# Fitting a minibinder to the strand edge and helix of a thymidylate synthase

A tryptophan sits midway along an open β-strand edge, next to a helix bearing small alanines, aromatic rings and charged side chains. This is the site on our target, the FAD-dependent thymidylate synthase of Oceanithermus sp.

Target sequence: ALGVAREQARSVLPVGIYTEFYWKQDLHNLLHFLRLRLDHHAQAEIRAYARAVAEFVKARVPLVWRSFEEHVLNARTLSASELAALARLVDREAYAEALGQAGLSKSRVREALEKLFGEA

Starting 63-residue minibinder: MDDDDDDFEIEIVRRYEDEDGKEESWYFKITDPNGKLVHRMQASFGYEDGRIVVIFRIYRRRQ

The predicted pose of the binder on its target:
């Protein structure tokens, strides 16, 4: 089972100075952990650990990772006052065109317009 | 953002594939700002009850 994972490190590392942990998570919970621990406010050691985990996740499930980046890591929440100010300043048609040029589908463009300008 | 992100270094030491040619496990080393190894980590994918799970074995240096 672990024959592929065999590590020469056992021959060079004293066992007595390391503590072993076993950690299992489904993908949903793992992404929640990454959201919290990739944050700049996380302690640097914990964030480095999270970055290592993130590299594995990126490689294994790249489409899930891209969605996570788009909708969680690189997303920001705006307050009602911030949205109202933007709605006053932003040209609806120019915004829709810019979102399409950024690669959003028509349905995502419609949702973005509804968030900023509309009620439903 | 800048200085804290450079304090620890991550190295992907090796990747192993299963018999079907799929990547199964990755090994990492994480070193502290003084260059000392503080974590060794093995990461792999598993499948339980219709869900993908990620399994880690973590070797943390005692303080």

The binder's fourth strand pairs with that edge, while its sheet covers the helix. All structures and outcomes here come from computation, with no experiment behind them. Each step mutates the binder's current lead, initially the starting design.

## The edges of the site

Step 1 changes phenylalanine 45 to tyrosine, where the ring rests on target Phe56, Arg60 and Val61. The variant should bind about as well as the current lead, which stays. Tyrosine loses Val61 but keeps the other two, apparently enough.

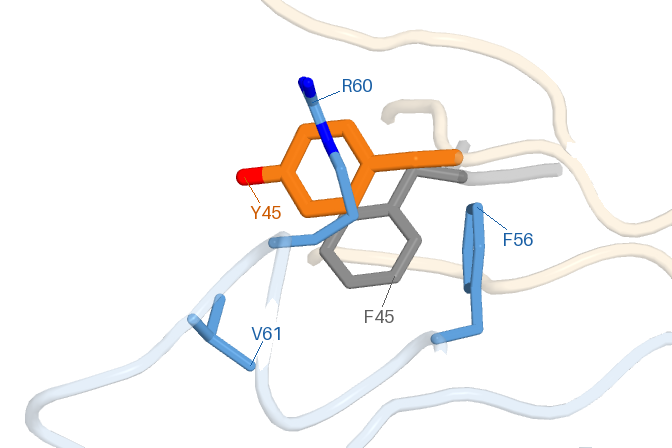
Phenylalanine 45 to tyrosine, with the old side chain gray, the new one orange and target Phe56, Arg60 and Val61 blue. Here and below, any dashes link polar atoms that lie close in one sampled model; only those that persist from model to model count as bonds in the text.

Step 2 combines aspartate 5 to glutamate with serine 25 to asparagine. The aspartate forms a salt bridge with target Arg47; the serine has no steady partner. Modelling places the pair level with the lead. Neither replacement makes a lasting contact, so that bridge seems dispensable.

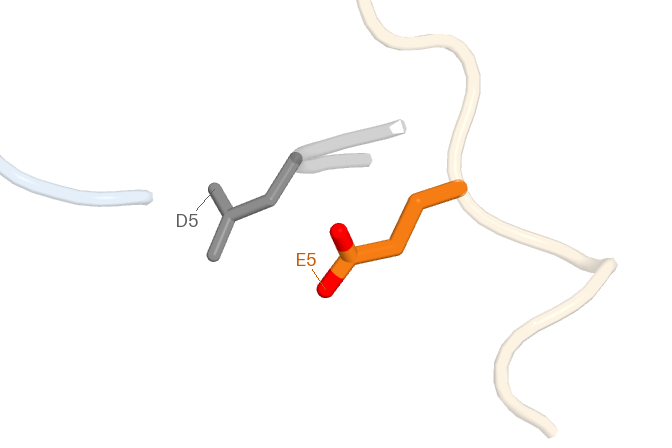
Aspartate 5 to glutamate, with the old binder overlaid on the new pose and no target residue close enough to draw.

Step 3 tries aspartate 4 to tryptophan and arginine 61 to isoleucine. The aspartate grazes target Ala44 and Arg47, and the arginine leans on target Tyr18. The prediction is no real change. Both new side chains only skim the surface, probably burying little.

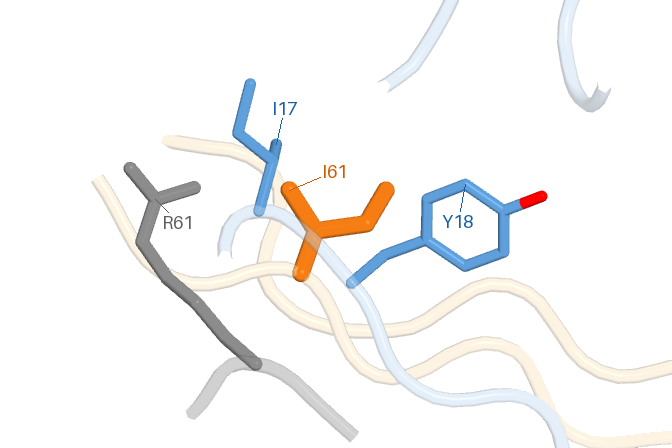
Arginine 61 to isoleucine, near target Ile17 and Tyr18.

## Between strand and helix

Step 4 is phenylalanine 56 to isoleucine. This residue pairs its backbone with target Trp23 and packs against Trp23, Leu30 and Val53. Predicted affinity increases, and the variant becomes the lead. Isoleucine keeps all but Leu30, while binder Asp7 and Arg57 gain salt bridges to target Arg47 and Glu20. A β-branched residue favors strand geometry and may seat the paired strands better.

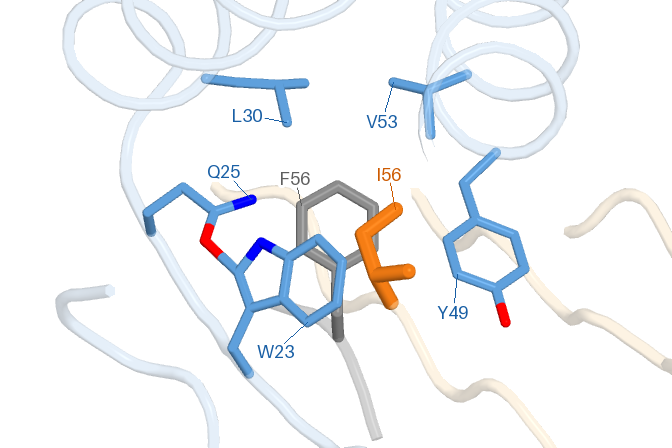
Phenylalanine 56 to isoleucine, among target Trp23, Gln25, Leu30, Tyr49 and Val53.

Step 5 brings glutamate 24 to phenylalanine and isoleucine 58 to threonine. The glutamate brushes target Phe56 and Arg60; the isoleucine touches target Phe21, Trp23 and Tyr49. This variant should bind more tightly, and both mutations carry forward. The new ring covers target Phe56, Ala59 and Arg60, while threonine trades Trp23 for a hydrogen bond to Tyr49. Either change could be responsible.

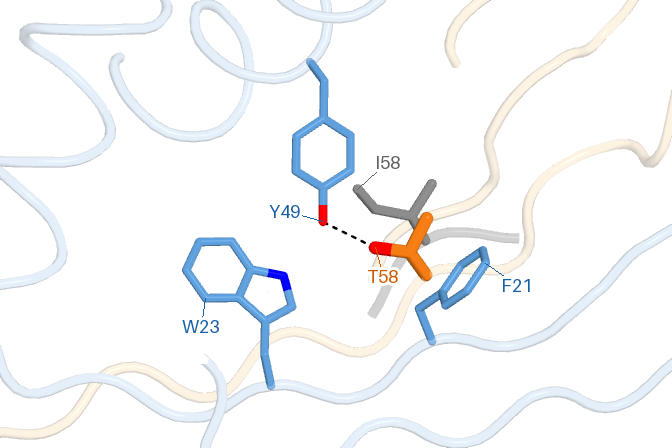
Isoleucine 58 to threonine, beside target Phe21, Trp23 and Tyr49.

## Along the helix

Step 6 turns serine 44 to valine, at a position just within reach of target Phe56. The calculation puts it even with the lead, which stands. Valine is equally peripheral. Binder Phe24 loses its helix contacts as neighboring Lys22 and Glu23 gain some, suggesting this corner has alternative arrangements.

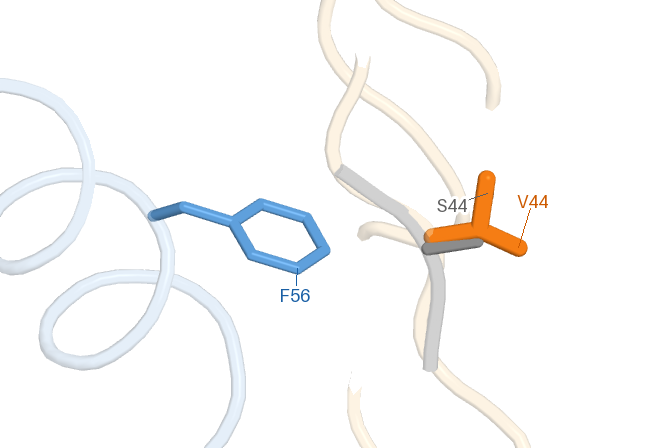
Serine 44 to valine, near target Phe56.

Step 7 takes phenylalanine 45 to tryptophan, replacing a ring that now contacts target Arg60 and Val61. The predicted effect is negligible. Tryptophan also reaches target Leu27 and Phe56, so the contacts leave the tie unexplained.

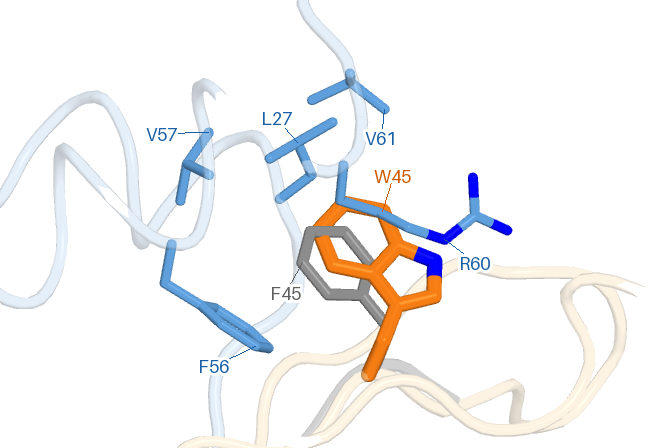
Phenylalanine 45 to tryptophan, with target Leu27, Phe56, Val57, Arg60 and Val61.

Step 8 pairs phenylalanine 8 to glutamine with tyrosine 59 to phenylalanine. The phenylalanine lies over target Ala44, Glu45 and Ala48, and the tyrosine over target Leu13, Tyr18 and Glu20. Computed affinity falls sharply, and the pair is dropped. Glutamine loses Ala44, and the new phenylalanine retains only Glu20. Poorer coverage of either patch could explain it.

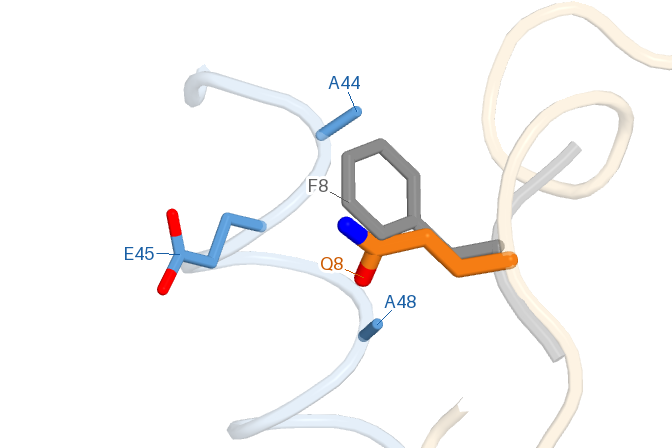
Phenylalanine 8 to glutamine, against target Ala44, Glu45 and Ala48.

## Across the paired strands

Step 9 tests phenylalanine 24 to tyrosine and isoleucine 55 to glutamate. The ring contacts target Phe56, Ala59 and Arg60; the isoleucine contacts target Tyr22 and Lys24. The variant should match the lead, which is retained. Tyrosine largely leaves the helix, while glutamate hydrogen-bonds to Tyr22 and binder Asp5 bridges to target Arg51. Polar gains may offset lost packing.

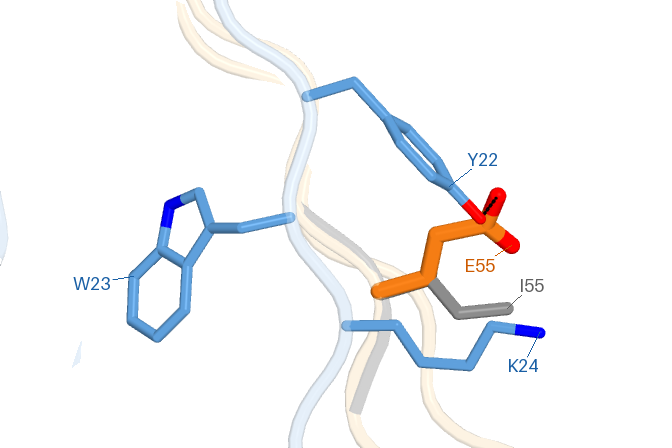
Isoleucine 55 to glutamate, beside target Tyr22, Trp23 and Lys24.

Step 10 makes phenylalanine 45 to histidine and arginine 62 to histidine. The ring meets target Arg60 and Val61; the arginine lies along target Ile17, Tyr18 and Thr19. Modelling again gives a tie. Binder His45 hydrogen-bonds to target Arg60, and His62 swaps a backbone bond with Ile17 for a hydrogen bond to Thr19, plausibly even exchanges.

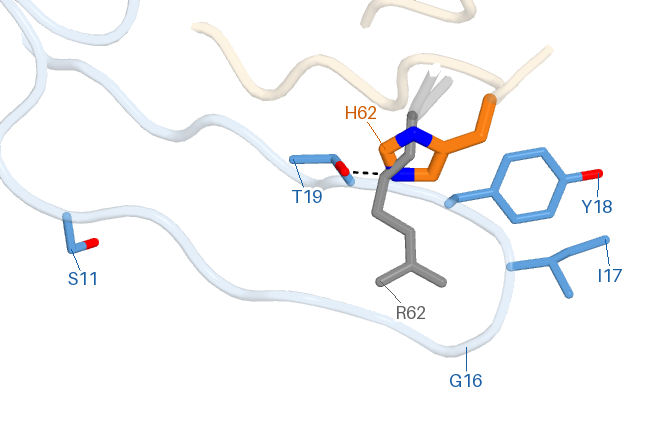
Arginine 62 to histidine, with target Ser11, Gly16, Ile17, Tyr18 and Thr19.

Step 11 joins arginine 57 to histidine with arginine 61 to isoleucine. These arginines rest on target Tyr22 and Tyr18, respectively. Predicted binding barely moves. Histidine hydrogen-bonds to target Glu20 and Tyr22, while isoleucine makes only glancing contact. Neither position appears to need a positive charge.

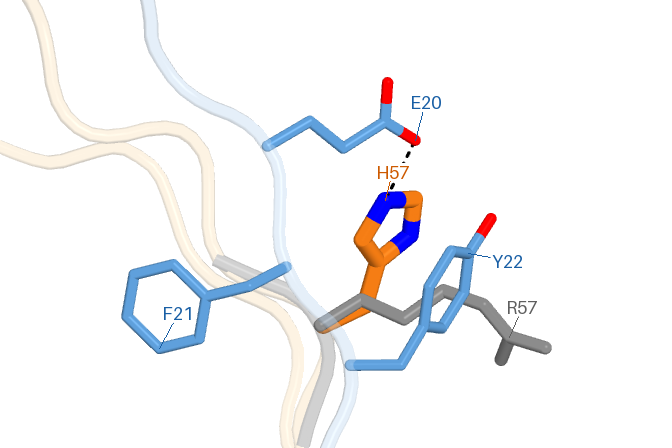
Arginine 57 to histidine, by target Glu20, Phe21 and Tyr22.

Step 12 introduces isoleucine 55 to threonine and tyrosine 59 to arginine. The isoleucine spans target Tyr22 and Lys24, and the tyrosine target Leu13, Tyr18 and Glu20. Computed affinity holds, so the lead is unchanged. Threonine keeps Tyr22; arginine keeps Tyr18 and forms a salt bridge with Glu20, perhaps compensating for the missing ring.

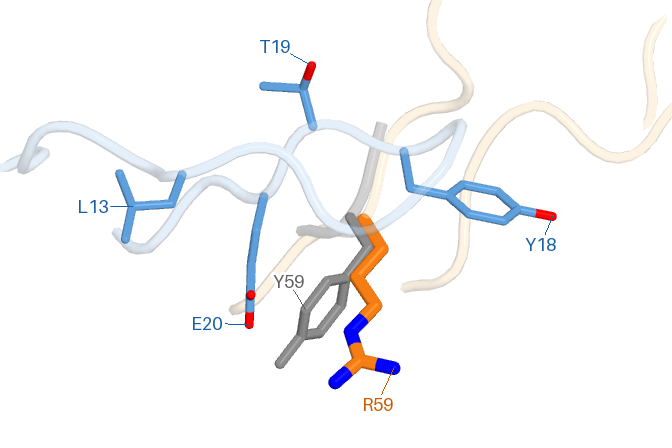
Tyrosine 59 to arginine, with target Leu13, Tyr18, Thr19 and Glu20.

## Around target Glu45 and Tyr49

Step 13 combines histidine 39 to tyrosine with serine 44 to phenylalanine. The histidine hydrogen-bonds to target Glu45 and packs against it and Tyr49; the serine grazes target Phe56. The variant should bind more tightly and becomes the lead. Tyrosine keeps the same partners, and phenylalanine remains marginal. Binder Glu23 gains a backbone hydrogen bond to target Arg60 as Phe24 loses its helix contacts. These shifts do not clearly explain the gain.

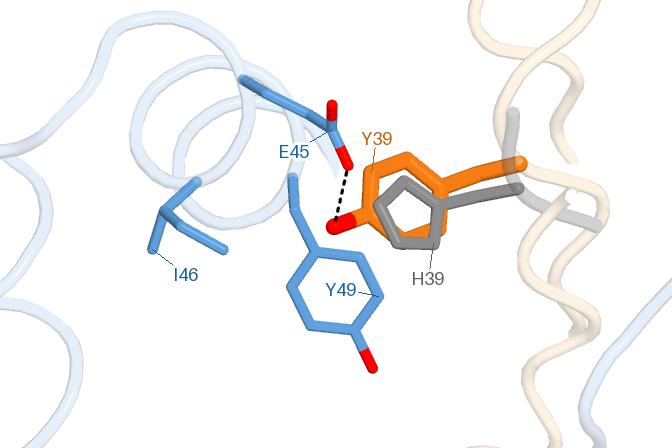
Histidine 39 to tyrosine, beside target Glu45, Ile46 and Tyr49.

Step 14 changes methionine 41 to leucine, where the side chain touches target Tyr49 and Ala52. The calculation leaves it level with the lead, which stays. Leucine keeps only Tyr49, but binder Phe28 picks up target Phe56, possibly balancing the loss.

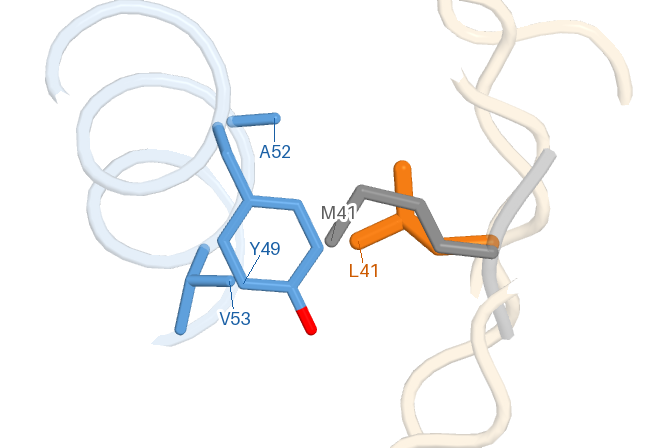
Methionine 41 to leucine, near target Tyr49, Ala52 and Val53.

## The binder's termini and fourth strand

Step 15 tries aspartate 6 to alanine and isoleucine 55 to threonine. The aspartate bridges to target Arg47, and the isoleucine packs against target Tyr22 and Lys24. The prediction is essentially no change. Both smaller residues hardly reach the target, suggesting the original contacts contribute little.

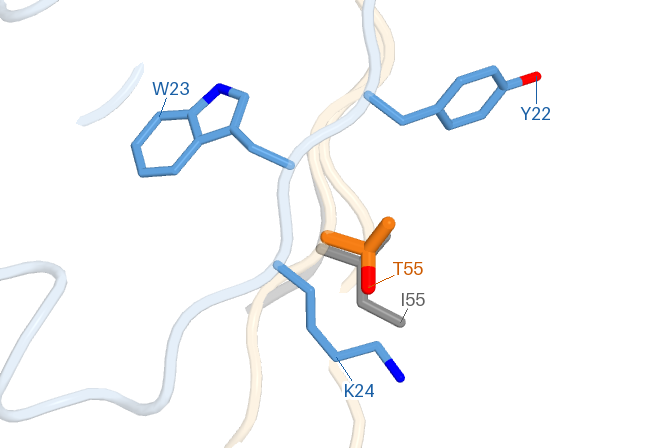
Isoleucine 55 to threonine, by target Tyr22, Trp23 and Lys24.

Step 16 makes phenylalanine 44 to glutamate and arginine 60 to tyrosine. The ring skims target Phe56; the arginine pairs its backbone with target Thr19, packs on Phe21 and bridges to Glu45. Predicted affinity decreases, and the pair is set aside. Tyrosine keeps the backbone bond but loses Phe21 and the salt bridge. That is a plausible cause, though the glutamate, still peripheral, cannot be ruled out.

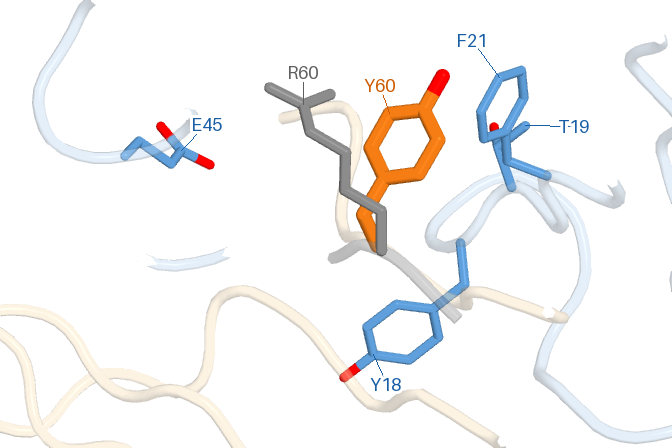
Arginine 60 to tyrosine, with target Tyr18, Thr19, Phe21 and Glu45.

Step 17 pairs phenylalanine 8 to isoleucine with arginine 62 to glycine. The ring covers target Ala44, Glu45 and Ala48; the arginine packs on target Gly16 and Ile17. The variant should bind far less tightly and is discarded. Isoleucine loses Glu45, and glycine keeps only the backbone bond to Ile17. Both large declines involve replacing binder Phe8, which implicates the ring without isolating it.

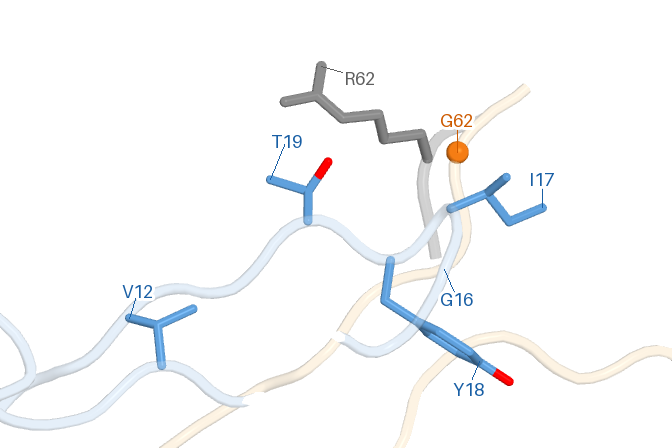
Arginine 62 to glycine, along target Val12, Gly16, Ile17, Tyr18 and Thr19.

## What this target wants

The best design is the lead from step 13, carrying Phe24, Tyr39, Phe44, Ile56 and Thr58. It is predicted to bind far better than the start, with a confidently modelled interface.

Final sequence: MDDDDDDFEIEIVRRYEDEDGKEFSWYFKITDPNGKLVYRMQAFFGYEDGRIVVIIRTYRRRQ

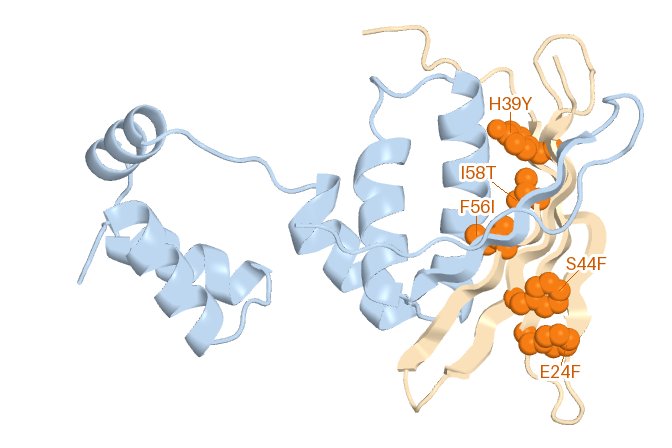
The final complex, with the target pale blue, the binder pale orange and side chains that differ from the start as orange spheres.

The predictions favor a binder whose even positions from 52 to 62 pair through the backbone with the target's stretch from Ile17 to Leu27. Facing target Trp23, position 56 prefers isoleucine to phenylalanine, the only gain traced to a single mutation. Threonine at 58 and tyrosine at 39, each introduced alongside another change, supply hydrogen bonds to target Tyr49 and Glu45.

Over the helix, the models favor nonpolar cover, including binder Phe8 on the alanine patch and the untested Ile10, Trp26, Phe28 and Ile30. Position 45 accepts various rings, while 55, 57, 61 and the acidic N-terminus tolerate change. The changes to avoid, each seen only in a double mutant, are removing the ring at 8, losing the arginine at 60 that bridges to target Glu45, and thinning the packing at 59 or 62.